Our target was the peptidoglycan-binding protein LysM from Xanthomonadaceae.

Target sequence: MRHRAGDRIPIGDTAMTAVGGATHNIAWGDTLSGLAARYGTSVDALMAANSKISNPDLIYAGDSLVIPGQTGNQGTTGTPGAGPGGVSGPDTVSGPGNVTGNNAAAIAEQFIGRNAGELKHSDELPMESWVPNNVNCANFVSACLQKAGLIDASQASASVDQLASNLKSDGWQTVSLQNAQPGDVVLMQRDGQSHVVLFAGFENGQPKFIGSNNVNADGSQRISWGGASGNYEIITPPR

Starting binder: MKITKEQIQEAFLEALGSKEKFKKALDFLEFYIEYNKLDETQKKKLQKAVKILKEYLEKGKYDLKELKEHLKNI

Here is the predicted structure of the unmutated complex.
């Protein structure tokens, strides 16, 4: 019997196409001044189009940026967020433990800017490749936890709620944001959808989070900073 | 955040080479239905997909061609 996969998901050639129209997905190493030059506009114009930005030096990989005056001619053919970034992944907060090699948030940071649809097919993380591109948050977190040595494959799940149940059954406990450590798992409901990210420490007194988030214009997910809002629960591994 | 029927078809076609992966994908879909707010139309489509996929996995009711056809019609 011959298996025909003629309707195979096109694994995007790693080259990420810039979305036409007015939106740019912020990648590692982007700056407003660099993007202004790239798109033929100014930092002031970018800030005016993006009222959520109050400090031109603080933009986050994975956020969307509205590009004023842009109507769909993006020359970019797939630089997959490879900008080296420079700032900010949270270095381990000083201290403890398995921070360097076994911190799931530090592992996750290595993948900032990658689309979930591409990453799930690579051999870089133990992600399940069958997971639809727009619901990879638990798939990605599970893979980072496995690579950190905090769970085994039997505890991994592409379901947020199954992953949460598996972790709690293994002795993971709820902690306050004040007592959270980088690599702790952050669980929430967002608009009636379960979502999960990793806590990545603090920057300028603000908590940072990282995960597979729906920041692409087509609703698919990219590894990006943020993804926690509203009421969330943080769980930390047993000590 | 919505899973479409095309995404379900693609997920299970990709999981076909392994009963273990197919079962994981089915568990994912069941948890998705239980823990996420879905409008009534979406919920019915996904519940119908779950029924078809369980009949394939547990009973061998469909061959691959039949499975694809039923999933196209949800």
């Amino acid at each position: 019997m011959r298996h025909r996969a003629g309707d195979r998901i096109p694994i995007g050639d790693t080259a990420m196409t810039a979305v036409g129209g007015a939106t740019h997905n912020i990648a590692w190493g982007d700056t407003l001044s660099g993007l202004a030059a790239r798109y033929g506009t100014s930092v002031d114009a970018l800030m005016a189009a993006n009222s959520k930005i109050s400090n031109p030096d603080l933009i986050y990989a994975g956020d969307s940026l509205v590009i004023p005056g842009q109507t769909g001619n993006q020359g970019t053919t797939g630089t997959p967020g490879a900008g080296p970034g420079g700032v900010s992944g949270p270095d381990t907060v000083s201290g403890p433990g398995n921070v360097t090699g076994n911190n799931a948030a530090a592992i996750a940071e290595q993948f900032i800017g990658r689309n979930a649809g591409e990453l799930k097919h690579s051999d870089e993380l133990p992600m399940e490749s069958w997971v639809p591109n727009n619901v990879n948050c638990a798939n990605f977190v599970s893979a980072c936890l496995q690579k950190a040595g905090l769970i085994d494959a039997s505890q991994a799940s592409a379901s947020v709620d199954q992953l949460a149940s598996n972790l709690k059954s293994d002795g993971w406990q709820t902690v306050s944001l004040q007592n959270a450590q980088p690599g702790d798992v952050v669980l929430m409901q967002r608009d009636g959808q379960s979502h999960v990210v990793l806590f990545a420490g603090f920057e300028n007194g603000q908590p940072k989070f990282i995960g597979s988030n729906n920041v692409n214009a087509d609703g698919s997910q990219r590894i990006s900073w943020g993804g926690a809002s509203g009421n969330y629960e943080i769980i930390t591994p047993p000590r | 955040m919505k899973i479409t029927k095309e995404q379900i078809q693609e997920a299970f076609l990709e999981a076909l080479g392994s009963k273990e992966k197919f079962k994981k994908a089915l568990d994912f879909l069941e948890f998705y239905i239980e823990y996420n707010k879905l409008d009534e139309t979406q919920k019915k489509k996904l519940q119908k997909a779950v029924k078809i996929l369980k009949e394939y996995l547990e009973k061998g009711k469909y061959d691959l061609k039949e499975l694809k056809e039923h999933l196209k019609n949800i």

Every structure and every effect on binding here was a computational prediction, not a measurement.

## Candidate 1: Asn36→Ser

We began in a binder loop, where Asn36 lay against target Gln193 and hydrogen-bonded to the backbone of target Ser194. With serine introduced, predicted binding weakened greatly, and no reliable complex emerged. Serine was probably too short to make that bond. The starting design stayed the parent, the sequence each candidate was built on until one improved on it.

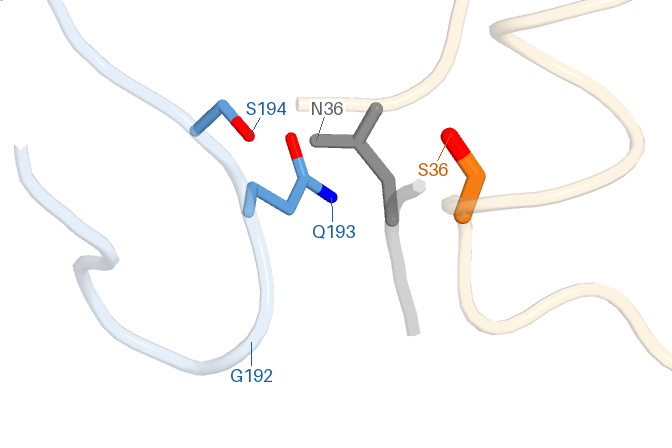
Asn36→Ser near target Gly192, Gln193 and Ser194, with the old side chain gray, the new one orange and target residues blue. These views use one predicted model apiece and draw its polar contacts as dashes; the text goes by what most predictions agree on, which may be fewer bonds.

## Candidate 2: Glu14→Phe

In the binder's first helix, Glu14 hydrogen-bonded to target Ser129 and touched both it and Trp130. The phenylalanine mutant was expected to bind less avidly than the parent. Its ring met target His121 and Trp130, which apparently did not repay the lost hydrogen bond.

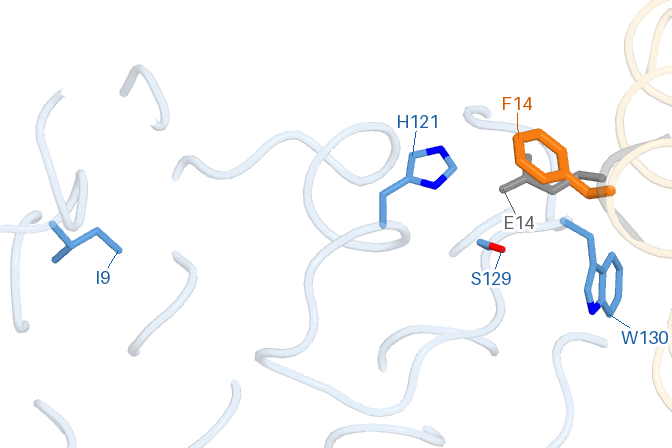
Glu14→Phe with target His121, Ser129 and Trp130.

## Candidate 3: Gln7→Val

Earlier in that helix, Gln7 rested on target Pro132 and hydrogen-bonded to Asn134. The computed result for valine was much weaker binding. It kept Pro132 but lost the bond, and the binder shifted, parting its Ile3 from target Val135 and its Glu14 from target Ser129. Glutamine likely held this helix in register.

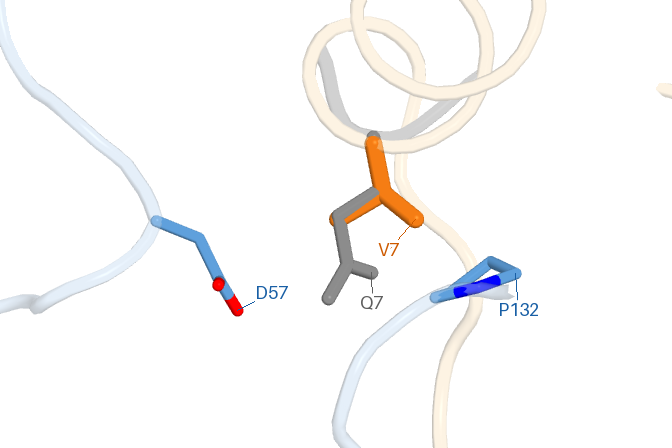
Gln7→Val near target Asp57 and Pro132, with the old binder laid onto the new pose.

## Candidate 4: Phe28→Arg

Phe28, in the binder's second helix, nestled among target Trp130, Val135, Ala158 and Ser159. Introducing arginine sharply weakened predicted binding and left the binder's placement uncertain. A flexible, charged side chain presumably suited this largely nonpolar pocket poorly.

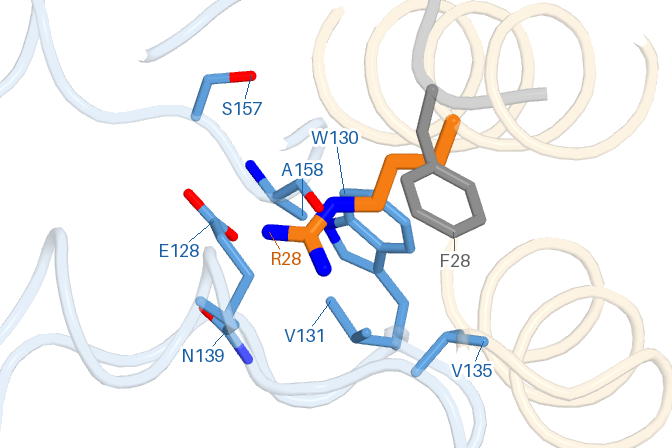
Phe28→Arg laid onto the parent's pose, near target Trp130, Val135 and Ala158.

## Candidate 5: Ala11→Val

Back on the first helix, the binder's Ala11 tucked its methyl against target Trp130 and Pro132. The valine mutant was expected to bind far less avidly than the parent. No dependable arrangement was found, suggesting too little room for a branched side chain.

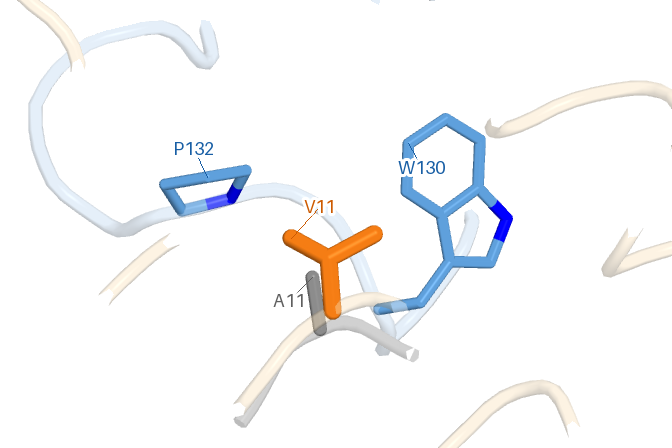
Ala11→Val beside target Trp130 and Pro132.

## Candidate 6: Glu14→Tyr

Next, tyrosine replaced binder Glu14, the neighbor of target Ser129 and Trp130. Computed binding was weaker. Like phenylalanine, tyrosine reached target His121 and Trp130 but gave up the Ser129 hydrogen bond, the likely cost. A new contact between binder Met1 and target Asn214 did not compensate.

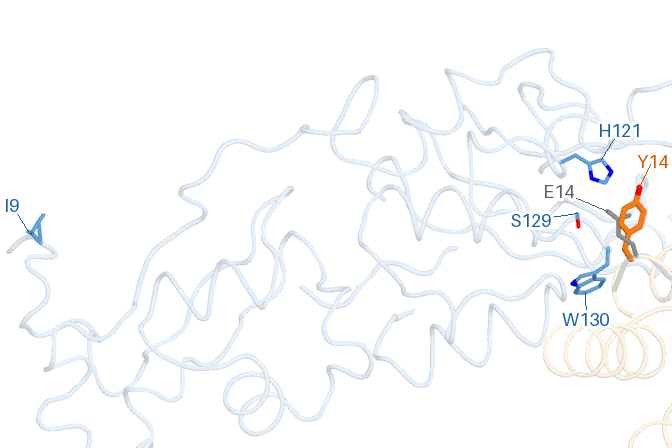
Glu14→Tyr with target His121, Ser129 and Trp130.

## Candidate 7: Ala11→Pro

This mutation returned to binder Ala11, against target Trp130 and Pro132. With proline there, predicted binding fell steeply, and the binder could not be placed with confidence. Proline lacks the backbone hydrogen a helix needs, and its ring may also have crowded the site.

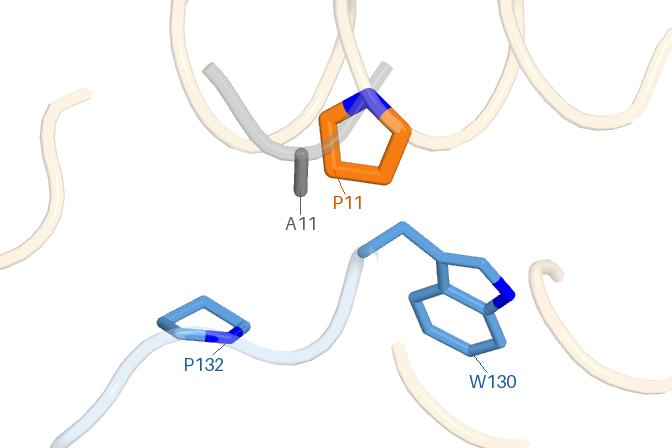
Ala11→Pro beside target Trp130 and Pro132.

## Candidate 8: Ala11→Tyr

The same alanine, facing target Trp130 and Pro132, then became tyrosine. This mutant was expected to bind much less avidly than the parent. It gave no trustworthy complex, probably because an aromatic ring could not fit where a methyl had sat.

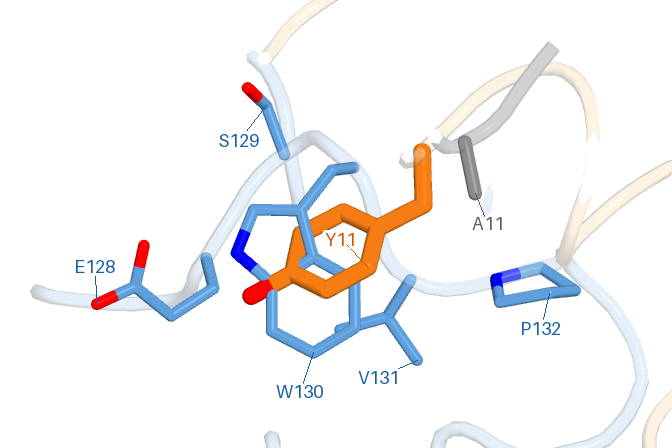
Ala11→Tyr laid onto the parent's pose, near target Glu128 through Pro132.

## Candidate 9: Phe28→Tyr

Here a hydroxyl was added to binder Phe28, in its pocket of target Trp130, Val135, Ala158 and Ser159. The calculation gave weaker binding. The ring kept the same partners, so contacts alone did not explain the loss. Partly burying a polar group may have carried a penalty.

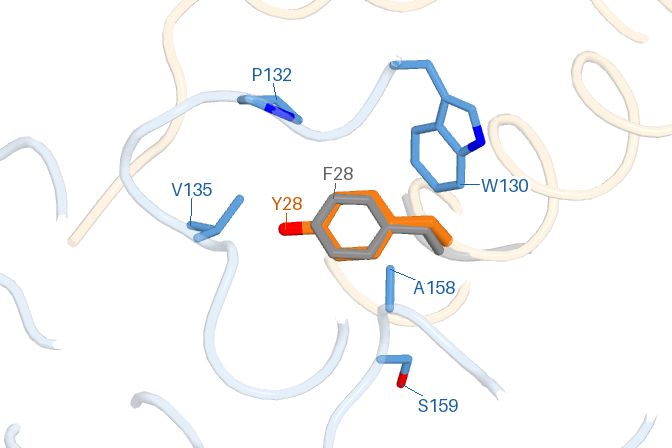
Phe28→Tyr among target Trp130, Val135, Ala158 and Ser159.

## Candidate 10: Phe28→Leu

What about leucine in place of that binder ring, beside target Trp130 and Val135? Once it was introduced, predicted binding weakened greatly, with no convincing bound structure. Being hydrophobic was apparently not enough, and the pocket seemed to need a broad, flat ring.

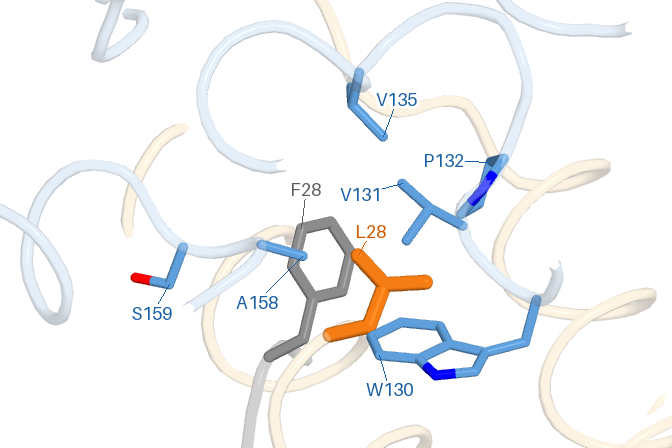
Phe28→Leu laid onto the parent's pose, near target Trp130, Val135, Ala158 and Ser159.

## Candidate 11: Tyr35→Ser

At the end of the binder's second helix, Tyr35 leaned on target Asp161, while its backbone hydrogen-bonded to target Gln189. The serine mutant was expected to bind less avidly than the parent. Serine formed a hydrogen bond to Asp161, but the Gln189 bond vanished, as did the one from binder Asn36 to target Ser194. The ring may have braced the adjoining loop.

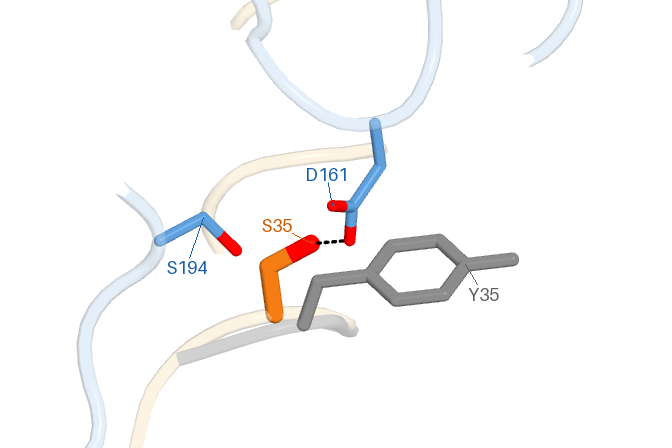
Tyr35→Ser with target Asp161 and Ser194.

## Candidate 12: Tyr35→Lys

Lysine then replaced binder Tyr35, bringing a positive charge toward its partner, target Asp161. Computed binding was far weaker. Lysine touched Asp161 without forming a salt bridge, and the bonds to target Gln189 and Ser194 were again lost. Charge seemed no substitute for the ring's shape.

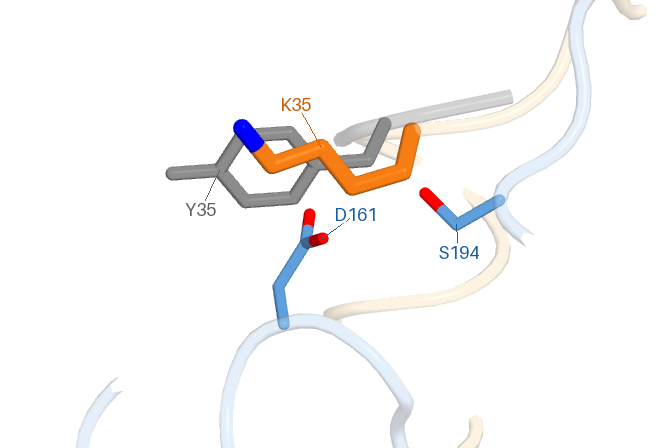
Tyr35→Lys near target Asp161 and Ser194, with the old binder laid onto the new pose.

## Candidate 13: Glu10→Thr

Glu10, on the binder's first helix, had no lasting contact with the target. With threonine introduced, predicted binding stayed about the same. Threonine found no steady partner either, which probably explained the tolerance, though binder Met1 gained a contact with target Asn214. The mutation was not carried forward.

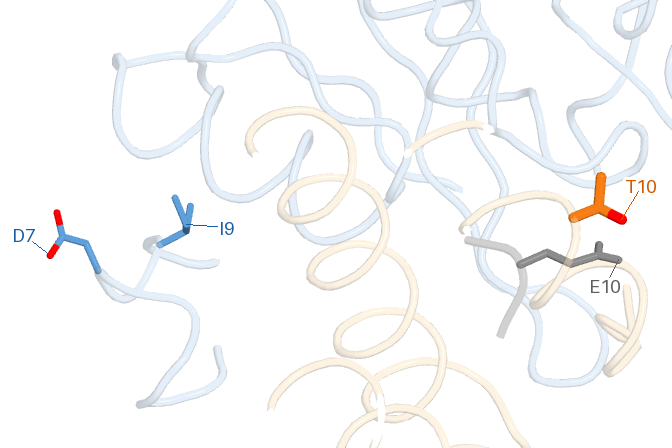
Glu10→Thr with target Asp7 and Ile9.

## Candidate 14: Tyr35→Asn

Binder Tyr35, which engaged target Asp161 and Gln189, next became asparagine. The mutant was expected to bind far less avidly than the parent, and its position on the target was unresolved. Losing the ring plausibly hurt again, though why asparagine fared worse than serine was unclear.

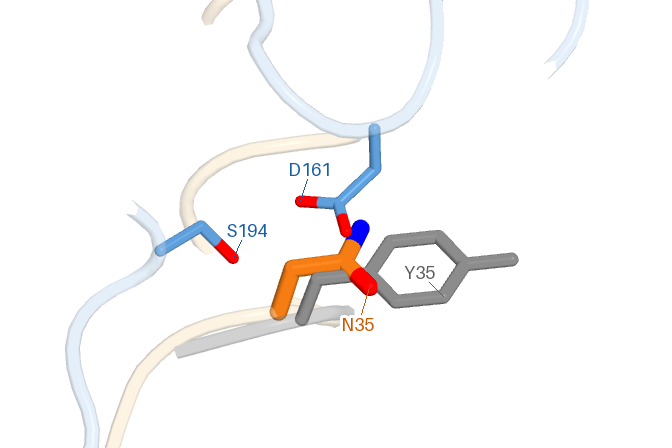
Tyr35→Asn laid onto the parent's pose, near target Asp161 and Ser194.

## Candidate 15: Glu14→Ser

Serine shortened the binder side chain that had reached target Ser129 and Trp130. The computed outcome was much weaker binding, without a well-defined complex. The aromatic replacements had at least kept touching Trp130, whereas serine may have lost both that packing and the hydrogen bond.

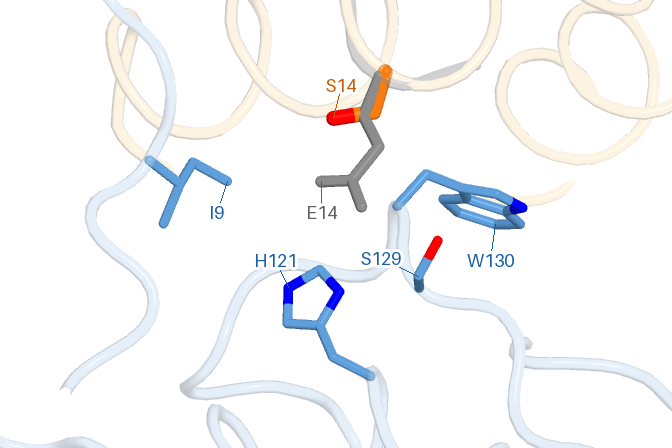
Glu14→Ser laid onto the parent's pose, near target His121, Ser129 and Trp130.

## Candidate 16: Phe31→Asn

On the binder's second helix, Phe31 lay across target Ser159, Asp161 and Gln162. When asparagine was introduced, predicted binding improved, and this candidate became the parent. Asn31 touched only Ser159, and binder Phe28 lost its own contact with that serine, so added contacts were not the explanation. Perhaps this polar patch preferred a small amide to a ring that screened it from water.

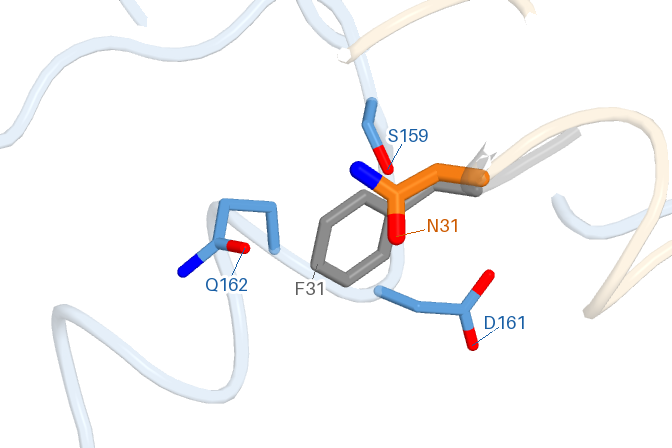
Phe31→Asn with target Ser159, Asp161 and Gln162.

## Candidate 17: Ala11→Ser

In the parent carrying Asn31, binder Ala11 touched target Pro132. The serine mutant was expected to bind more avidly, and it was kept. Ser11 hydrogen-bonded to the backbone of target Trp130, while binder Ala15, Leu16 and Phe22 gained contacts with target Trp130, Tyr60 and Trp28, respectively. Serine was probably small enough to fit where valine, proline and tyrosine had not, while adding a polar anchor.

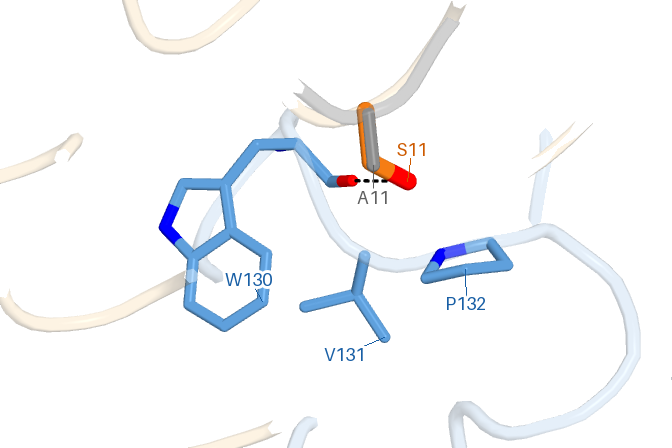
Ala11→Ser near target Trp130, Val131 and Pro132, with the old binder laid onto the new pose.

## The resulting design

The best design overall carried Ala11→Ser + Phe31→Asn. It had a confidently modelled interface and was predicted to bind far better than the starting binder.

Final binder: MKITKEQIQESFLEALGSKEKFKKALDFLENYIEYNKLDETQKKKLQKAVKILKEYLEKGKYDLKELKEHLKNI

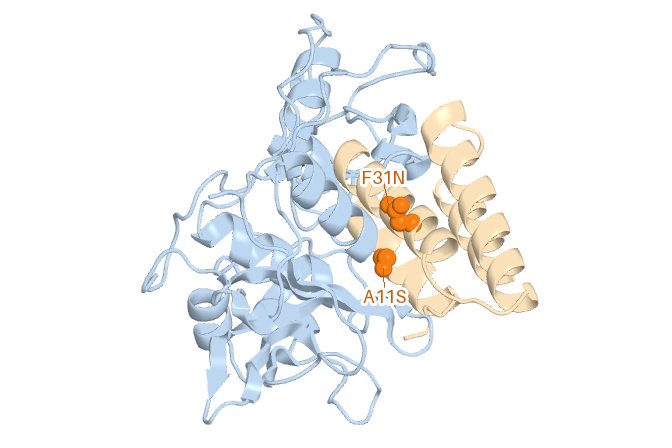
The final complex, with the target pale blue, the binder pale orange, and binder Ser11 and Asn31 as orange spheres.

So what did this target want? Around target Trp130, the predictions favored phenylalanine at binder position 28, a small hydrogen-bonding serine at 11, and the long polar side chains of Gln7 and Glu14, reaching target Asn134 and Ser129. Further along, they favored asparagine over phenylalanine at binder position 31, Tyr35 against target Asp161, and Asn36 bonded to the backbone of target Ser194. The final model also set binder Phe22, Tyr56 and Leu57 against target Trp28, though no mutation tested that patch.

The predictions argued against bulk or proline at binder position 11, rings or a short side chain at 14, and added polarity at 28. They also disfavored removing the rings at 28 and 35, or shortening the hydrogen-bonding side chains at 7 and 36.